# Side-chain replacements in a minibinder against a Sphingomonas DUF3168 protein

The target is a DUF3168 domain-containing protein from Sphingomonas.

Target sequence: MIAGTLLQAMLVARLRGALAGASVFEAPPVRSARPFVVVDMPVLSDWGTKDAAGREGRVVVQLFDDGEVPERLRTLAAVAEGAVLSAPAGLAGWRIVSLVFVRSRVVREGKGWVGSVEFRVRMLAG

Starting binder sequence: SPREREFKEAERLFKVLVKLLKKAVKDGEFKEAFEYLVVLFGALIKYLKENFPDSELLKKTIKVYKEVLKRGQ

Computed backbone of the complex, before any changes:
């Protein structure tokens, strides 16, 4: 869906501006220095009223880091959360009408760390 | 059909982006709009390449995108 592609592109641009020292990608890279961040392609479904086309779904930002403790990753996740929640509502023919934090997680993965920050989004055409 | 709906939404987006570009130029606000236009035209091109690669809309969108990049230099 075009709305998901637009949303992903805007969030990647915002996160690149907000996250110093971390590369931000639209898909998992083959190789990247850590820390790095991936904005998953939003999976959106039809939502709305008879009068307005709408989309709803989830936004997931994944974060990858190394080190013995996850403190840098947790800091990046907090900054990413703020950057996403402060996104402007207008998105070229779509408007974000709700964007709410759902959960975040940090888990050890091998010798490093993986985090995720998940949001629920609703958008209306207009 | 779902595919026709997706293409019409892409056409609508193209028209919106062209309107935003023309307004930004007319109002002398292109510099402020540049990053927004590059991001959104780029996203539209990505979508069209993946879903409608043979469309005339993709060709038109690439042409306008190149003009945006040139003007931003």
């Amino acid at each position: 869906m075009i709305a998901g592609t637009l949303l992903q592109a805007m969030l990647v641009a915002r996160l690149r501006g907000a996250l110093a020292g971390a590369s931000v990608f639209e898909a998992p890279p083959v190789r990247s220095a850590r820390p790095f961040v991936v904005v998953d392609m939003p999976v959106l479904s039809d939502w709305g009223t008879k009068d307005a086309a709408g989309r709803e779904g989830r936004v997931v930002v994944q974060l990858f880091d190394d080190g013995e403790v996850p403190e840098r990753l947790r800091t990046l996740a907090a900054v990413a959360e703020g950057a996403v929640l402060s996104a402007p509502a207008g998105l070229a023919g779509w408007r974000i009408v709700s964007l709410v934090f759902v959960r975040s997680r940090v888990v050890r993965e091998g010798k490093g760390w993986v985090g995720s920050v998940e949001f629920r989004v609703r958008m209306l055409a207009g | 059909s779902p595919r026709e709906r997706e293409f019409k939404e892409a056409e609508r987006l193209f028209k919106v982006l062209v309107k935003l570009l023309k307004k930004a130029v007319k109002d002398g606000e292109f510099k402020e709009a540049f990053e927004y236009l590059v991001v959104l035209f780029g996203a539209l091109i990505k979508y069209l390449k993946e879903n409608f690669p043979d469309s005339e809309l993709l060709k038109k969108t690439i042409k306008v995108y190149k003009e945006v990049l040139k003007r931003g230099q």

All structures and outcomes described here come from calculation, and none has been measured in the laboratory.

1. The first mutant carries K46H, in helix 2 of the binder. In the starting design, which is the initial incumbent, K46 makes a hydrogen bond to target Q8 and a salt bridge with target E26. The replacement is computed to be unfavorable and is dropped. The mutant cannot be placed reliably on the target, so its contacts are unknown. Histidine, shorter than lysine and mostly uncharged, probably serves these two partners poorly.

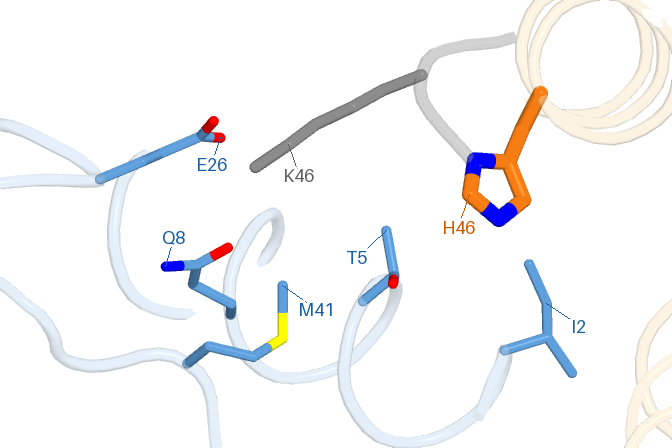
K46H overlaid on the incumbent's pose, with the old side chain in gray, the new one in orange and target I2, T5, Q8, E26 and M41 in blue. Only one of the repeated predictions is pictured each time, with dashes for its possible hydrogen bonds; the discussion ignores those that don't recur across predictions.

2. Y36L replaces a helix 2 tyrosine that forms a hydrogen bond to the backbone of target A92. The predicted effect is negative, and the tyrosine stays. No dependable binding geometry emerges. A leucine side chain cannot make the hydrogen bond, but it also differs from tyrosine in shape, so the result does not establish that the bond itself is needed.

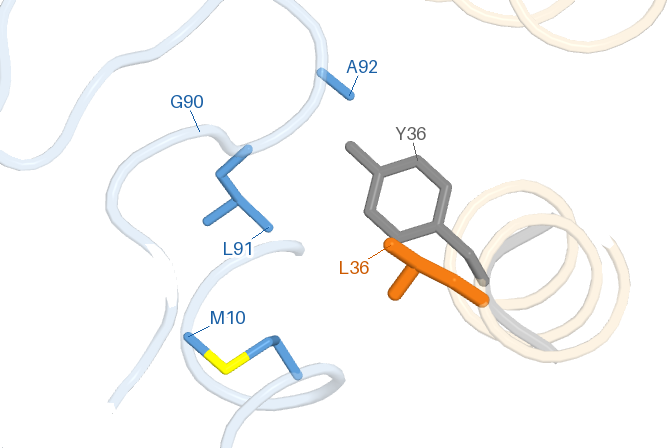
The Y36L replacement beside target M10, G90, L91 and A92.

3. Binder A43, in helix 2, rests against target L6, and the next mutant carries A43E. It is inferior by the score and is set aside. Its position on the target is uncertain. A likely explanation is that a spot occupied by a methyl group next to a leucine offers neither room nor solvation for a larger, charged side chain.

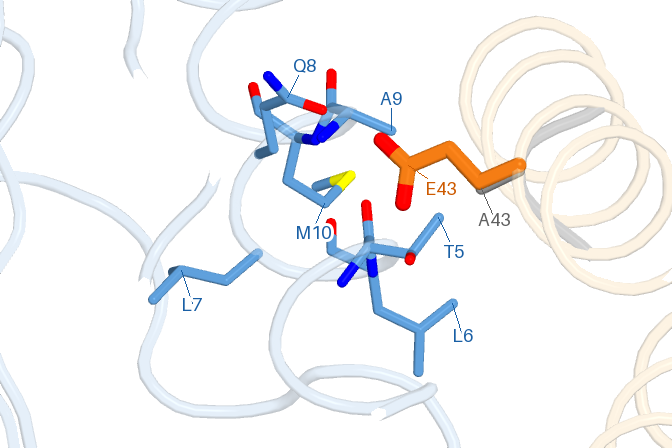
A43E superimposed on the incumbent's pose, with target residues T5 through M10.

4. E9Q substitutes an amide for the helix 1 carboxylate that forms a salt bridge with target R55. This mutant is disfavored by the calculation, so E9 remains. The model does not settle on a trustworthy complex. Because glutamine has nearly the size and shape of glutamate, the missing negative charge is the most plausible cause.

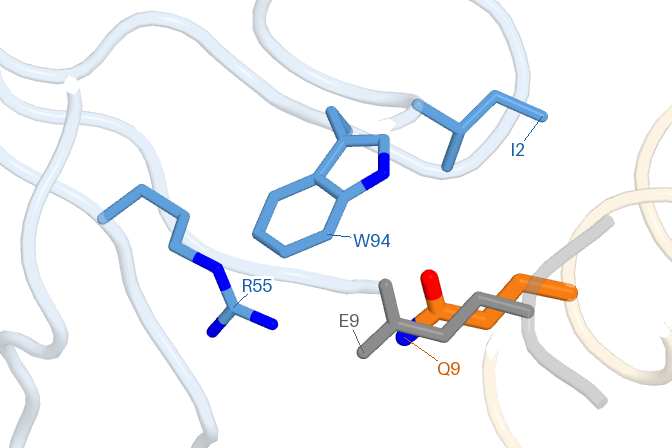
Binder replacement E9Q with target I2, R55 and W94.

5. In helix 1, binder E6 lies against target M1, and the replacement here is E6M. The predicted effect is negative, and the incumbent stands. The calculation gives no firm placement in which to examine the new methionine. Two methionines might be expected to sit well together, and the original contact does not explain the result.

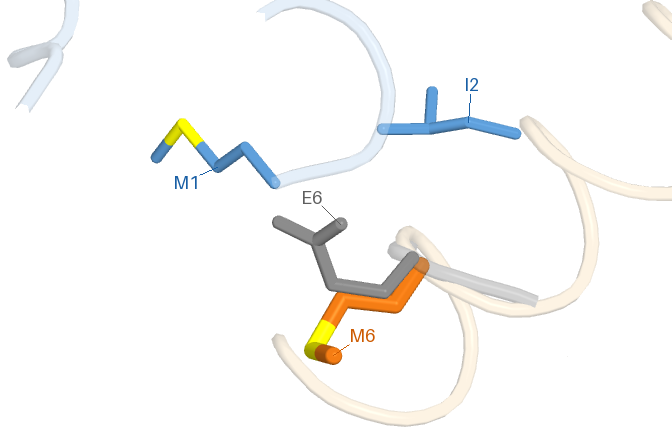
E6M shown with target M1 and I2.

6. R5M alters a helix 1 arginine that forms a salt bridge with target D46 while lying near the like charge of target R55. The replacement is computed to be unfavorable and is not kept. The binding arrangement is left unresolved. Methionine removes both the attraction and the repulsion, and the outcome suggests that the attraction counts for more.

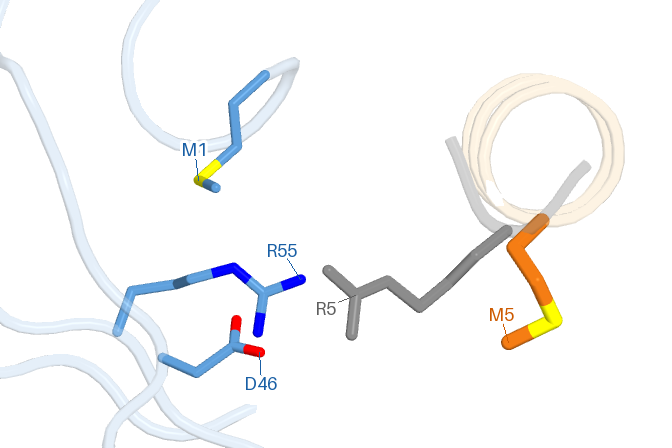
R5M alongside target M1, D46 and R55.

7. K46Y puts an aromatic ring in place of the helix 2 lysine that reaches target Q8 and E26. By the score the mutant is inferior, and lysine is retained. There is no reliable model of its interface. Tyrosine can donate a hydrogen bond but cannot form a salt bridge, so this result and that of K46H both point to a preference for a flexible, positive side chain near target E26.

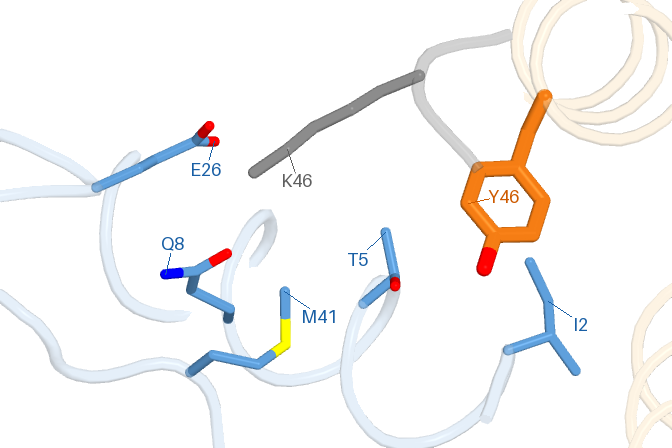
K46Y laid over the incumbent's pose, with target I2, T5, Q8, E26 and M41.

8. L20E changes a helix 1 leucine that has no persistent contact with the target. The mutant is strongly favored by the calculation and becomes the incumbent. The new glutamate only grazes target A92, but contacts appear elsewhere: binder L17 now meets target A92, and binder A43 meets target T5. The slight touch made by E20 hardly accounts for so large an effect. The benefit may be indirect, with a polar residue at the rim letting both helices seat more closely.

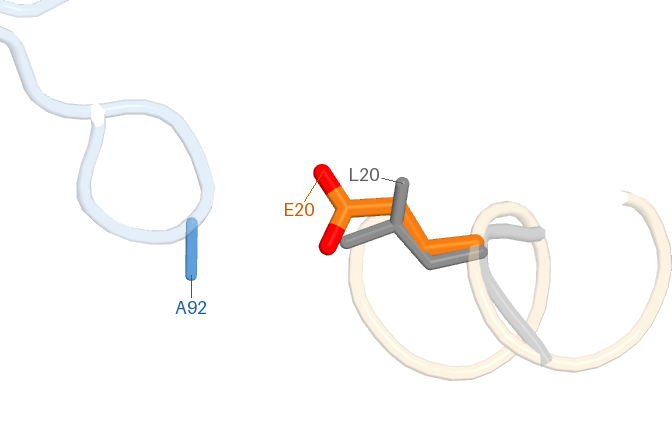
The L20E replacement and target A92.

9. With E20 now in place, R5W exchanges the helix 1 arginine that pairs with target D46 for tryptophan. The predicted effect is strongly negative, and the mutant is discarded. W5 finds no lasting partner on the target, and binder K46, on the other helix, loses its hydrogen bond to target Q8. This distant loss suggests that the arginine helps to orient the binder as a whole.

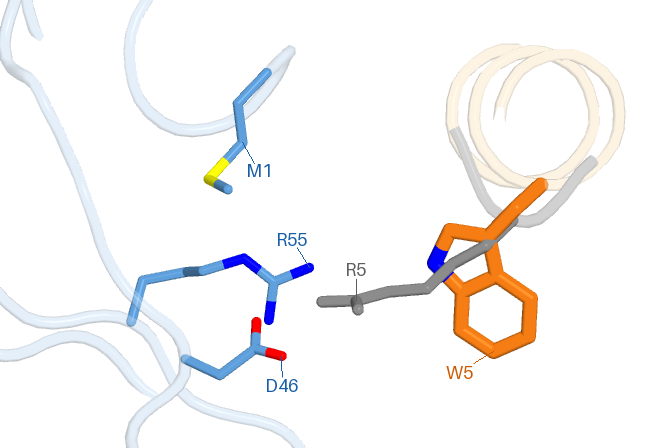
R5W with target M1, D46 and R55.

10. E29K reverses the charge of a helix 2 residue that makes no sustained contact with the target. The replacement is computed to be essentially neutral, and the incumbent keeps E29. The lysine likewise stays clear of the target. Charge probably matters little at a position with no partner across the interface.

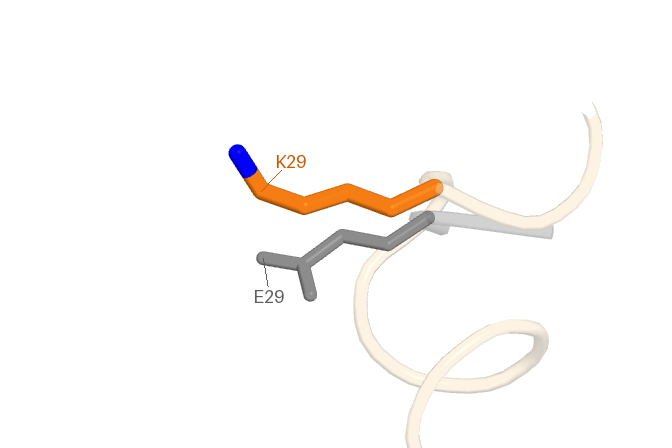
E29K on the binder, with no target residue near enough to be drawn.

11. E9D shortens by one methylene group the helix 1 side chain that pairs with target R55. The calculation disfavors the mutant, and it is not carried forward. D9 holds no stable contact with the target, while binder R5 loses both its salt bridge with target D46 and its proximity to target R55. Negative charge alone appears insufficient: the reach of glutamate may be needed to keep both neighboring ion pairs in register.

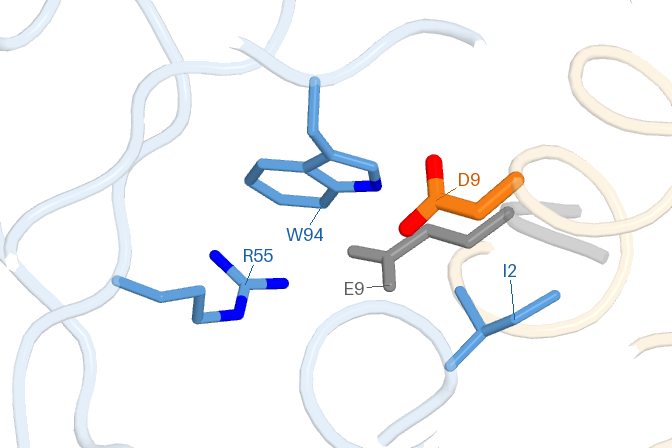
E9D shown with target I2, R55 and W94.

12. R5H places an imidazole ring where the binder's arginine lies near target R55 and bridges to target D46. The mutant is far inferior by the score, so R5 stays. H5 merely brushes target R55 and makes no bridge to D46. In helix 2, Y36 loses its hydrogen bond to the backbone of target A92, and L40 parts from target L91. Histidine probably lacks the length and charge to hold this end of the binder in position.

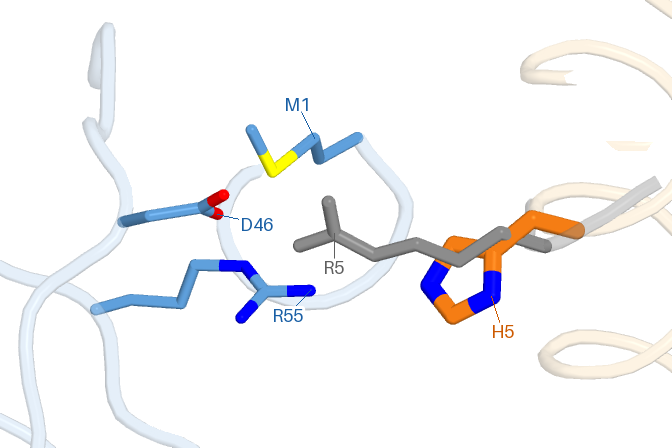
The R5H replacement beside target M1, D46 and R55.

13. R5Y puts tyrosine at the same helix 1 position, in place of the partner of target D46. It is computed to be highly unfavorable, and the incumbent is unchanged. Y5 makes only glancing contact with target R55, and binder A43 no longer touches target T5. Methionine, tryptophan, histidine and tyrosine differ widely in shape but all lack a stable positive charge, which is the simplest explanation for their shared outcome.

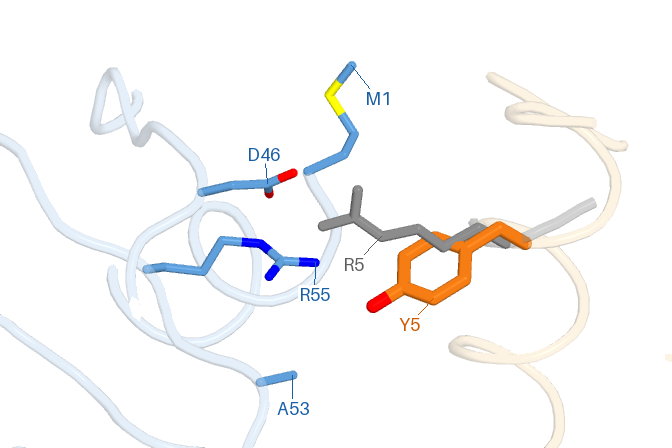
R5Y with target M1, D46, A53 and R55.

14. In E9Y, tyrosine takes the place of the helix 1 glutamate paired with target R55. The predicted effect is large and negative, and glutamate is kept. The mutant has no well-defined position on the target. An aromatic ring can stack against arginine in principle, but here it seems a poor substitute for a carboxylate.

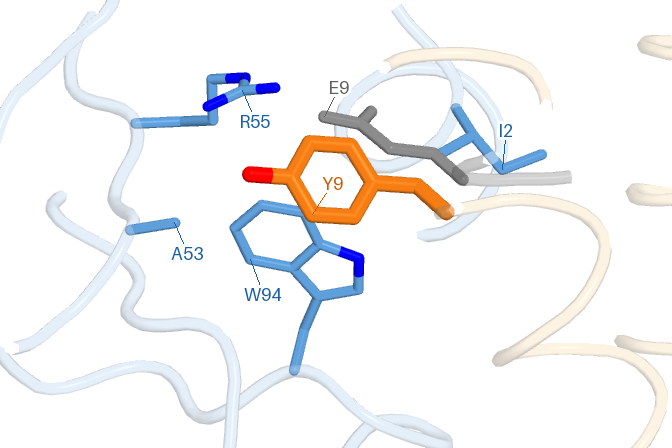
E9Y alongside target I2, A53, R55 and W94.

15. Binder L13, in helix 1, makes nonpolar contact with target I2, L6 and A92, and L13V makes it smaller and β-branched. This mutant is far superior by the score and becomes the incumbent, carrying both L20E and L13V. V13 still lies against target I2 and L6 but no longer reaches A92. The contacts alone do not explain the gain. One possibility is that leucine crowds this part of the interface, whereas valine covers the hydrophobic patch and lets its neighbors fit more easily.

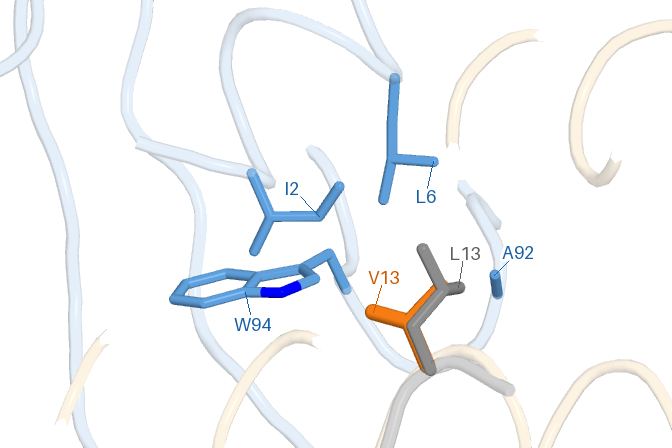
The L13V replacement with target I2, L6, A92 and W94.

16. E9D is now made in the incumbent containing V13, where binder E9 still forms its salt bridge with target R55. The mutant is strongly disfavored by the calculation and is rejected. This time the complex cannot be modelled with any assurance. Aspartate falls short in both backgrounds, which supports the inference that position 9 needs length as well as charge.

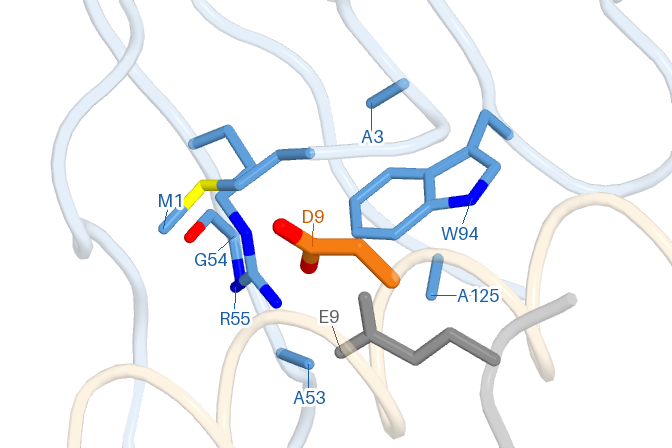
E9D overlaid on the incumbent's pose, with target M1, A3, A53, G54, R55, W94 and A125.

17. Y36S replaces the helix 2 tyrosine, still hydrogen-bonded to the backbone of target A92, with a small polar residue. The predicted effect is negligible, and the incumbent retains Y36. Serine makes no consistent contact with the target, so the hydrogen bond appears dispensable in this design. The earlier cost of Y36L may reflect something particular to leucine or a less tolerant starting interface; the two mutants cannot distinguish these explanations.

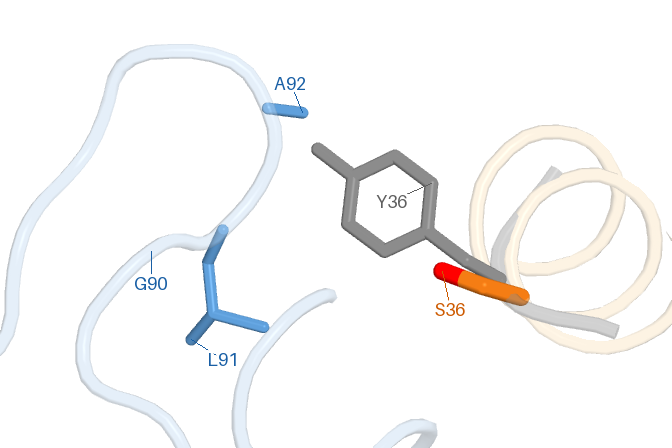
Y36S beside target G90, L91 and A92.

18. L40Y enlarges a helix 2 side chain that sits against target L91 and A92. By the score the mutant is about level with the incumbent, and it is not adopted. Y40 keeps both contacts and extends to target L6 and M10, while binder V39 loses its contact with target A13. The gains and the loss may offset each other, and touching more target residues need not improve a design.

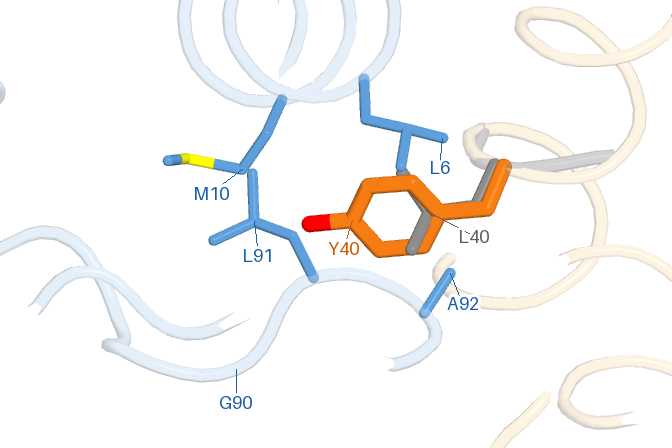
L40Y with target L6, M10, G90, L91 and A92.

The best design overall is the mutant of paragraph 15, which differs from the start by L20E and L13V. It is far superior to the starting design by the score, and its interface is predicted with confidence.

Final binder sequence: SPREREFKEAERVFKVLVKELKKAVKDGEFKEAFEYLVVLFGALIKYLKENFPDSELLKKTIKVYKEVLKRGQ

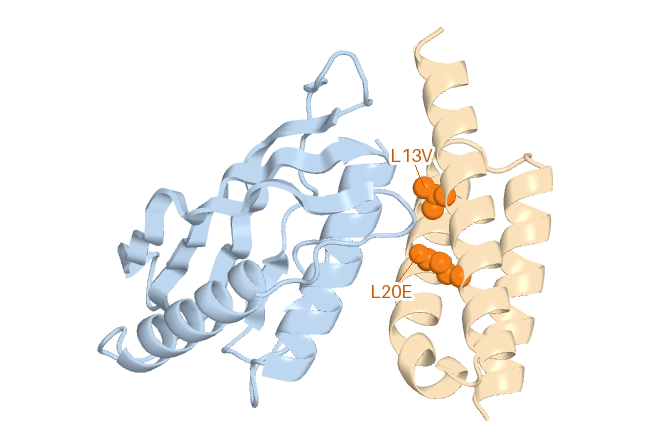
The final complex, with the target in pale blue, the binder in pale orange and the changed side chains, V13 and E20, as orange spheres.

The predictions favor a binder that lays small and medium hydrophobic side chains over the target's nonpolar surface. In helix 1, V13 covers target I2 and L6, V16 meets target A92 and G93, and L17 also meets A92. In helix 2, V39 lies against target A9 and A13, L40 against target L91 and A92, and A43 against target T5 and L6, with the larger Y47 covering target M1, I2 and T5. Fit seems to count for more than bulk: valine is much preferred to leucine at binder position 13, and tyrosine offers no net gain at 40. At the rim, glutamate is much preferred to leucine at position 20. Binder positions 16, 17, 39 and 47 are not varied, so their roles rest on modelled contacts alone.

Around this nonpolar center, the predictions favor long, charged side chains that complement the target: arginine at binder position 5 for target D46, glutamate at 9 for target R55, and lysine at 46 for target E26 and Q8. Every replacement tried at these positions is disfavored, whereas lysine at 29 and serine at 36 are tolerated in the designs where they are tested. The changes that the calculations advise against are neutral or aromatic residues at the three salt bridges, a shorter acid at position 9, glutamate at the closely packed position 43 and, at least in the starting design, methionine at 6 or leucine at 36.